# Editing a minibinder against ribosomal protein bL9

Our target was large ribosomal subunit protein bL9 from the Parcubacteria group: MKVILLKNVSNLGEENEIKEVAMGYARNFLFPQNLAIEATPQALAQLEEKKAKQEKEAEADLAAAEALAQKIDGESFEIKVKASGAGTLYAAIAPAKIVSILKAKGFSVRPNQIILKTAMKEVGEYEALIQLDHGLEAKVTLIVSTE

Our starting point was a helical minibinder of 94 residues: MTFEEELDRLGREFSRLRREFNRIPDDPSSLDRIEEVYERLLRVYERMEEAKRRAEERGERISPEVLQEAELYGVHHREAARRLREARERYRGQ

Computed backbone of the complex, before any changes:
């Protein structure tokens, strides 16, 4: 009988694969353990719908990454913080702070998407690389000044 | 009784024991239970192998699908054996 795998099953196949298996094996092992479902026309239609939804989400993710890259590449963002009289910050600026500043300007990124070449410990200008999905990237200038 | 019929009954027992085995928490207090349920799984798998050997000795033709099913129970048994080995290494002496 044909089944759709719900999870990877060693030596049988991967999630969402359609496999021909013995009826007893499906009924006794795969179905009771939620490892597969019967490949009925309804189940196959649901699988295709799931794949189509995932493709649309991937397309939306790409479009969002392209739009973000277009909007922020080459832009400058000011970060005002407390510093000593010599311009040394009391703590290095973490990626989370940069995320907050970008979010305030309407740009949604995660801290792990931000690459800094050097620690931001003094007032000055810094270049940050923002890694986006699909191999896209944007460069921004961070201007650190006293508040 | 054909090998396929024997495997059907043994597969139901194996599947029930595998679900019980999967529900056992991975902690030191569970080691004895893990060992107990694995021993029961092993005996069911051994009956499967014996049934296959007897079917071959009497010249029974076994379909490729049923042969694959029998092999897959071996894979699932070895997965359980690995969990027991890892639990013994982690919790032995506790």
């Amino acid at each position: 009988m044909k089944v759709i795998l719900l999870k990877n099953v060693s030596n049988l196949g991967e999630e969402n694969e359609i496999k021909e298996v013995a009826m007893g094996y499906a009924r006794n092992f795969l179905f009771p353990q939620n490892l597969a479902i019967e490949a009925t026309p309804q189940a196959l239609a649901q699988l295709e719908e799931k794949k189509a939804k995932q493709e649309k989400e991937a397309e939306a993710d790409l479009a969002a990454a392209e739009a973000l890259a277009q909007k922020i590449d080459g832009e400058s963002f000011e970060i005002k913080v407390k510093a000593s009289g010599a311009g040394t910050l009391y703590a290095a600026i973490a990626p989370a702070k940069i995320v907050s500043i970008l979010k305030a300007k309407g740009f949604s990124v995660r801290p792990n998407q931000i690459i800094l070449k050097t620690a931001m410990k003094e007032v000055g200008e810094y270049e940050a690389l923002i890694q986006l999905d699909h191999g896209l990237e944007a460069k921004v200038t961070l201007i650190v000044s006293t508040e | 009784m054909t090998f396929e019929e024997e495997l059907d009954r043994l597969g139901r027992e194996f599947s029930r024991l595998r679900r019980e085995f999967n529900r056992i928490p991975d902690d030191p207090s569970s080691l004895d239970r893990i060992e107990e349920v694995y021993e029961r799984l092993l005996r069911v798998y051994e009956r499967m192998e014996e049934a296959k050997r007897r079917a071959e000795e009497r010249g029974e033709r076994i379909s490729p699908e049923v042969l694959q099913e029998a092999e897959l129970y071996g894979v699932h048994h070895r997965e359980a054996a690995r969990r027991l080995r890892e639990a013994r290494e982690r919790y032995r002496g506790q």

Let me walk you around the site. The target offered a helical patch bearing Y25, N28, F29 and Q33, alongside loop residues S10, N11 and L12 and a short stretch from E20 to A22. The binder's first helix lay against target N28, F29 and Q33, while its third helix covered both aromatic rings and reached toward the loops.

Every structure and binding outcome here is a prediction, with no experimental measurement behind it. A script made each candidate by editing the best design so far, which I will call the reference.

## L72V

The first edit, L72V, was predicted to weaken binding severely. In the binder's third helix, L72 had rested against target N11, L12 and Y25, and with valine the candidate could not be placed reliably on the target. Valine is also hydrophobic, but it is shorter and less comfortable in a helix, so it may have failed to fill that space. The starting design remained the reference.

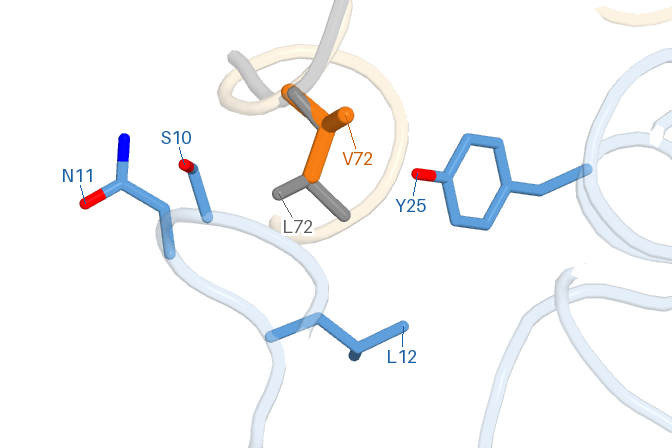
Binder edit L72V is shown with the old side chain in gray, the new one in orange, and target S10, N11, L12 and Y25 in blue. Each close-up shows one of several predicted models, with close polar atoms joined by dashes; a bond that most other predictions lack is treated as absent in the text.

## Y73S

The Y73S candidate's modelled engagement with the target faded sharply, and the edit was dropped. Binder Y73, next along the same helix, had leaned on target Y25 and F29. With serine, no dependable complex emerged. My reading is that a small polar group could not replace a broad ring against those aromatic side chains.

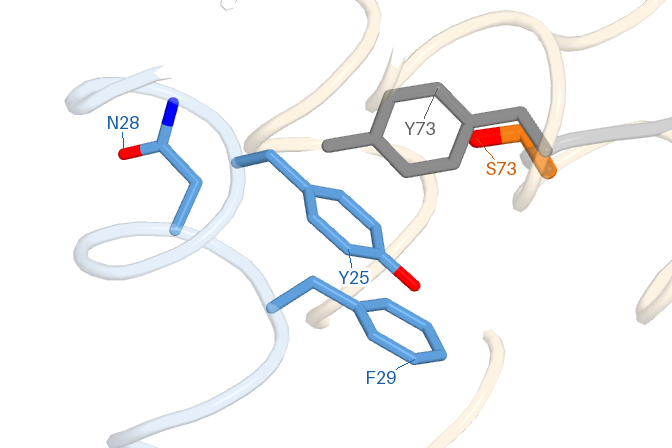
Y73S is overlaid on the reference pose, beside target Y25, N28 and F29.

## R12E

R12E, within the binder's first helix, strongly disfavored predicted binding and was not kept. The arginine had lain against target N28, whereas the glutamate candidate had no well-defined bound position. This edit both shortened the side chain and reversed its charge, and the old contact alone could not tell us which mattered.

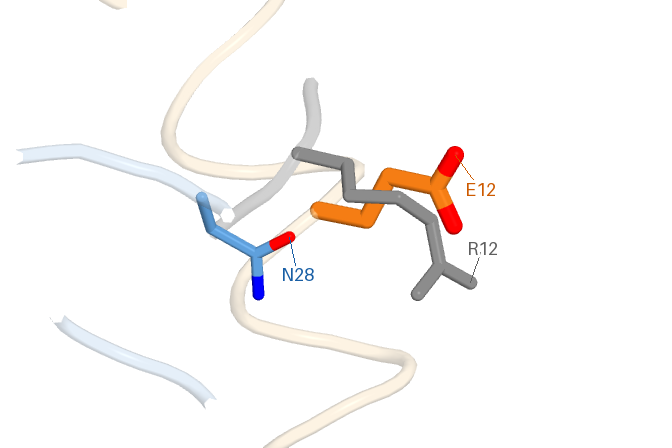
Binder edit R12E appears next to target N28.

## S15N/E69I

The computed effect of S15N/E69I on binding, judged against the reference, was a large reduction. Binder S15, in the first helix, had touched target F29 and hydrogen-bonded to Q33 and the backbone of N28. Binder E69, in the third, had met target A22 and Y25 and hydrogen-bonded to the latter's backbone.

The candidate's placement became uncertain. Isoleucine cannot make a side-chain hydrogen bond, and asparagine may have crowded the serine's niche, so either edit could have been responsible. Neither went forward.

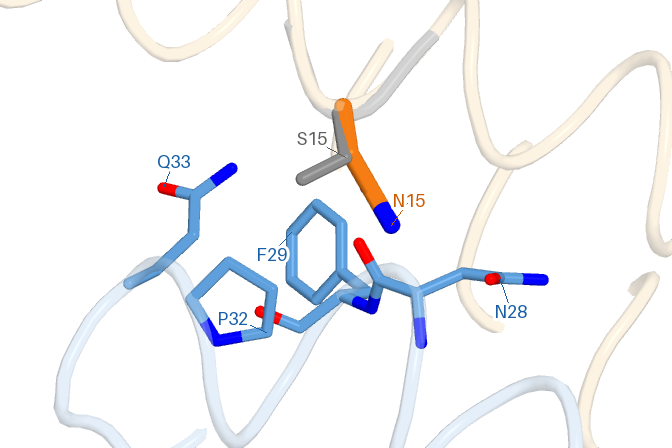
S15N is superimposed on the reference pose, with target N28, F29, P32 and Q33.

## F14R

As a variant of the reference, F14R was expected to be a far weaker binder. F14 in the binder's first helix had packed against target F29, and arginine left no convincing bound arrangement. Presumably a flexible, charged side chain was a poor substitute beside that nonpolar ring. The phenylalanine stayed.

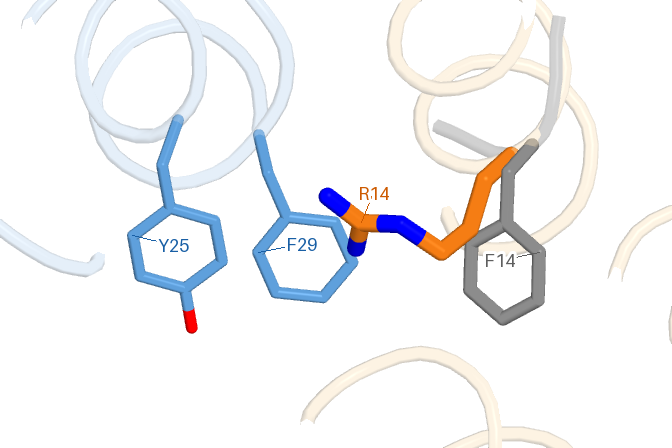
F14R is laid over the reference pose, near target Y25 and F29.

## D32E

What D32E did to predicted binding was strengthen it, and this candidate became the reference. Position 32 sat in the binder's second helix, where neither residue made lasting contact with the target. Elsewhere, a close approach between the negative charges of binder E65 and target E20 disappeared. That may have helped, as may glutamate's greater liking for helices, but no direct contact explained the gain.

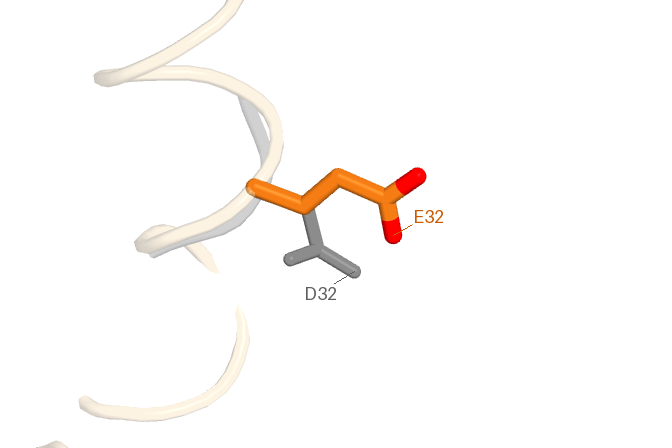
Binder edit D32E is shown with no target residue near enough to draw.

## R19Q/E69F

With R19Q/E69F, engagement with the target was predicted to fade. Binder R19 had reached from the first helix to target Q33, but glutamine held no steady contact. Binder F69 spread across target A22, G24, Y25 and F29, giving up the glutamate's hydrogen bond to the Y25 backbone.

The surroundings shifted too. Binder E65 traded target A22 for E20 and V21, and binder Q68 met target Y25, while binder R12 and R18 lost their packing on target N28 and F29, respectively. Notice that the ring's wider footprint apparently did not offset the losses, although we cannot separate the edits. Both were discarded.

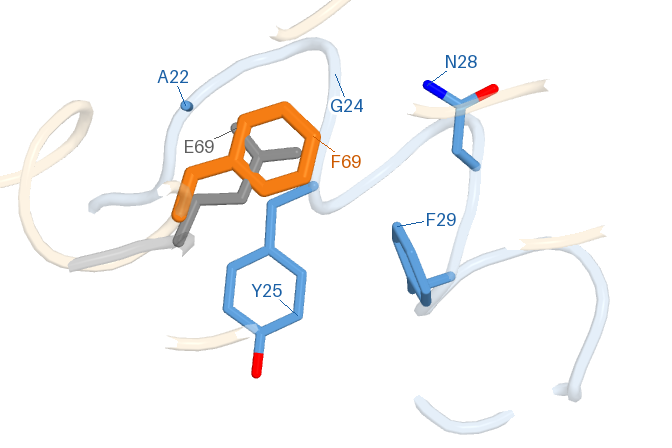
E69F is shown among target A22, G24, Y25, N28 and F29.

## D8P/R12Y

D8P/R12Y, in the binder's first helix, heavily disfavored binding in the model. Binder D8 had made hydrogen bonds to target N28, including through its backbone, and binder R12 had rested on the same asparagine. The candidate found no reliable seat and was set aside. Proline could have distorted the helix while removing a polar side chain, though the bulky tyrosine may also have contributed.

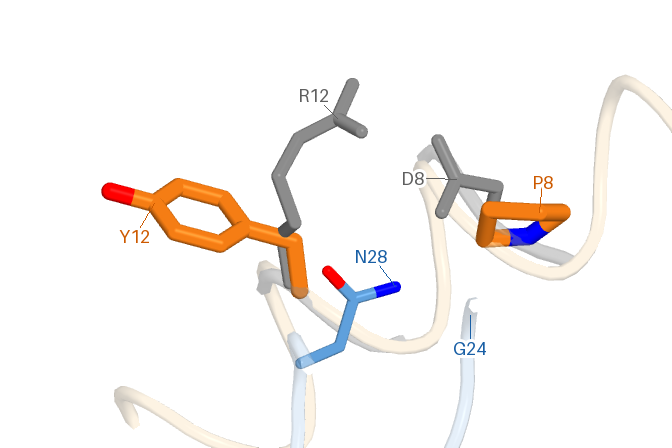
D8P/R12Y is overlaid on the reference pose, beside target G24 and N28.

## R19T/N22Y

Judged against the reference, the effect of R19T/N22Y was a steep drop in predicted binding. In the first helix, binder R19 had packed against target Q33, which binder N22 only grazed. The edited complex was too uncertain to read. Threonine's branching may have unsettled the helix, or tyrosine may have lacked room; neither edit was retained.

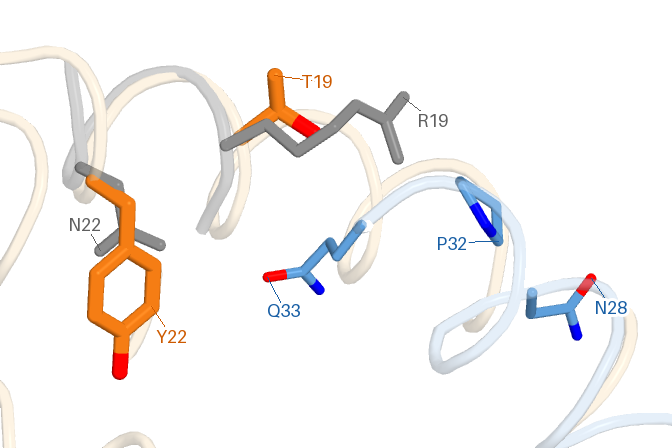
R19T/N22Y is placed on the reference pose, with target N28, P32 and Q33.

## Q68W

Q68W made a much weaker predicted binder than the reference and was rejected. Binder Q68, in the third helix, had just brushed target L12, E20 and V21. You might see a gap to fill there, yet tryptophan yielded no trustworthy placement. Perhaps the space was too tight for a large, rigid ring.

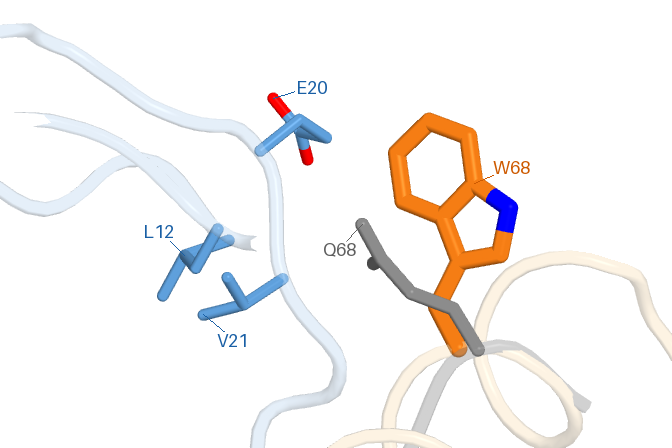
Q68W is superimposed on the reference pose, near target L12, E20 and V21.

## D8N/E79Q

What D8N/E79Q did to computed binding was leave it about as it was, so the reference stood. Binder N8 preserved the hydrogen bonds to target N28, and binder Q79, in the third helix, preserved the bond to target S10. Each acid had become an amide of similar shape, suggesting that these neutral partners needed hydrogen bonding more than charge.

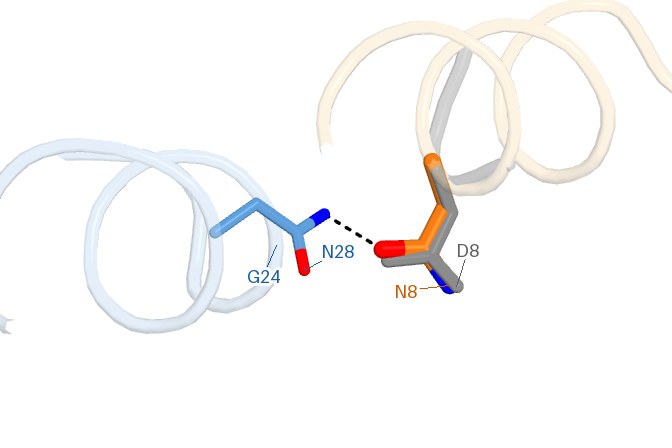
Binder edit D8N appears with target G24 and N28.

## R18Y

The R18Y candidate's predicted engagement with the target intensified. Binder R18, in the first helix, had touched target F29; tyrosine kept that contact and extended to target Q33. An aromatic ring with a polar tip plausibly suited this border between a phenylalanine and a glutamine. R18Y joined D32E in the reference.

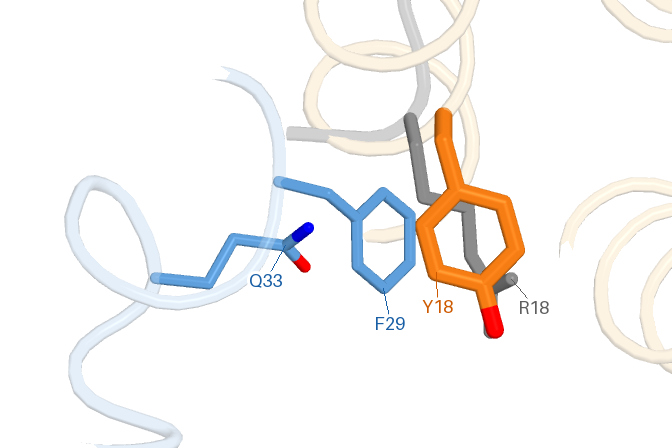
R18Y is shown beside target F29 and Q33.

## Y18V/L72S

Y18V/L72S, spanning both binding helices, disfavored modelled binding. Binder V18 still met target F29 but no longer Q33, and binder S72 retained target Y25 while losing N11 and L12. Meanwhile, binder S15 gained a hydrogen bond to target Q33, binder H76 settled against target Y25, and binder E69 exchanged target A22 for G24. These adjustments seemingly could not repay the packing lost with the smaller side chains, and the reference kept Y18 and L72.

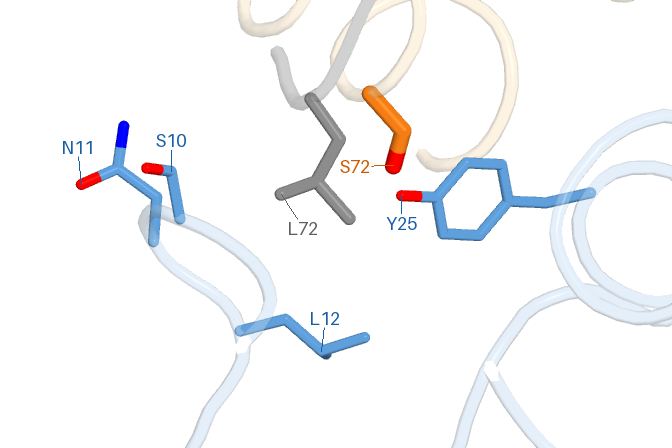
L72S is shown with target S10, N11, L12 and Y25.

## R19L/E65L

The predicted effect of R19L/E65L on binding was an improvement over the reference. Binder L19 maintained the contact with target Q33, and nearby binder S15 gained hydrogen bonds to that glutamine, including through the backbone. In the third helix, binder E65 had packed only on target A22, whereas leucine covered E20, V21 and A22.

An uncharged side chain could probably lie more comfortably beside the acidic E20 and its nonpolar neighbors. Still, the credit belonged to the pair, and both edits were carried forward.

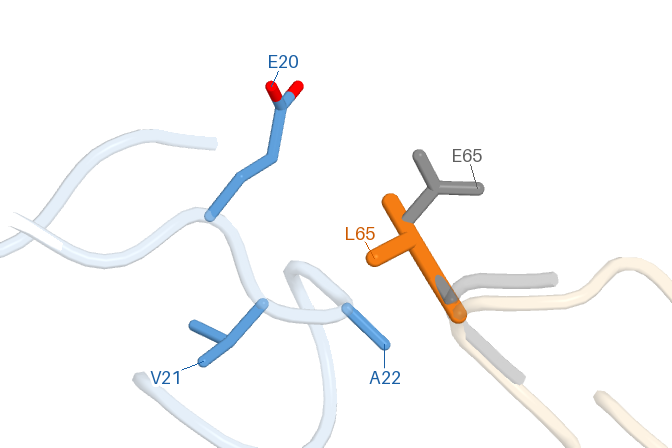
E65L appears alongside target E20, V21 and A22.

## R12S/L72F

As a variant of this reference, R12S/L72F was computed to be a weaker binder and was not adopted. Binder S12 scarcely reached target N28, where arginine had packed. Binder F72 met target N11, L12 and Y25 just as leucine had, but binder V75 lost contact with target S10. From this candidate alone, either edit could have been the cause.

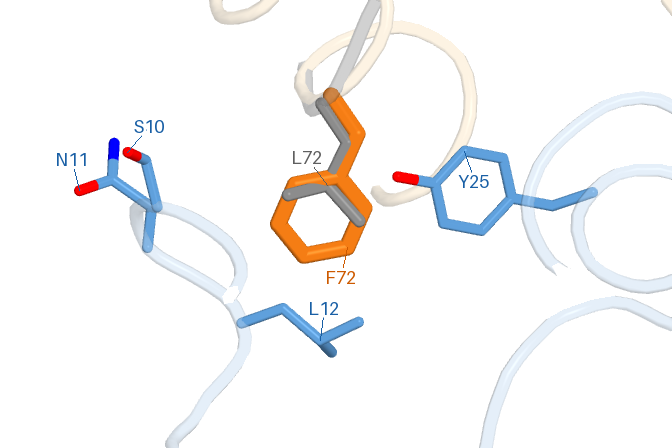
L72F is shown against target S10, N11, L12 and Y25.

## R12S

R12S alone left predicted binding essentially unchanged, and the reference stayed. Serine again only skimmed target N28, so the arginine's packing appeared dispensable. That pointed to L72F in the previous candidate, perhaps because its ring nudged the helix away from the target loop. It also suggested that R12E had suffered from introducing a negative charge more than from losing arginine.

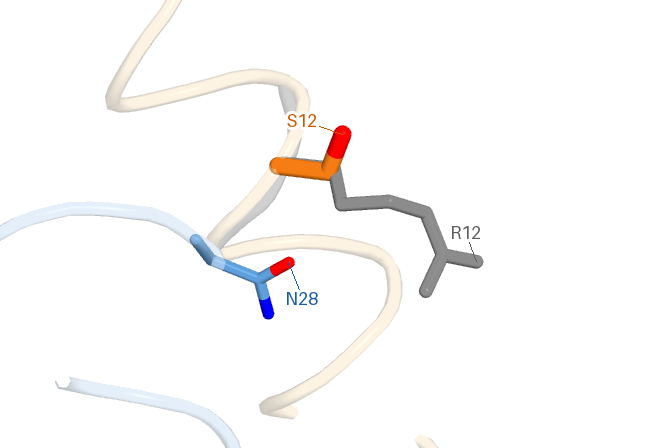
Binder edit R12S is shown near target N28.

## The design with D32E/R18Y/R19L/E65L

The best design overall carried D32E/R18Y/R19L/E65L: MTFEEELDRLGREFSRLYLEFNRIPDDPSSLERIEEVYERLLRVYERMEEAKRRAEERGERISPLVLQEAELYGVHHREAARRLREARERYRGQ

It was predicted to bind far better than the starting design, with a confidently modelled interface. In that complex, binder Y18 still lay on target F29, although its contact with target Q33 was no longer evident.

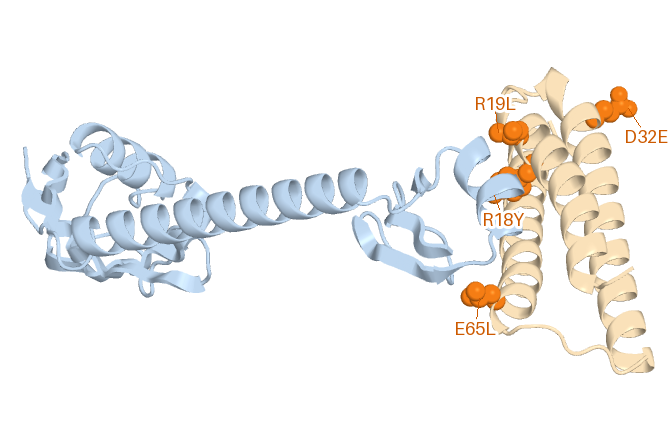
The final complex shows the target in pale blue and the binder in pale orange, with the D32E/R18Y/R19L/E65L side chains as orange spheres.

So what did this target want? The predictions favored aromatic side chains at binder positions 14, 18 and 73, gathered around target F29, with Y73 also covering target Y25. At binder position 72 they favored leucine, since candidates with smaller or larger residues all fared worse. They also favored the leucine pair at binder positions 19 and 65, facing target Q33 and E20 to A22, and, for unclear reasons, glutamate at binder position 32.

Around that packing, the favored designs kept hydrogen bonds from binder S15 and E69 to the target backbone, and from binder H76, which was never edited, to target Y25. Acids or their amides served at binder positions 8 and 79, and arginine or serine at 12. The predictions argued against glutamate at binder position 12, arginine at 14, tryptophan at 68 and serine at 73. More tentatively, because those edits came in pairs, they argued against proline in the first helix and against trading a hydrogen bond to the target backbone for hydrophobic bulk.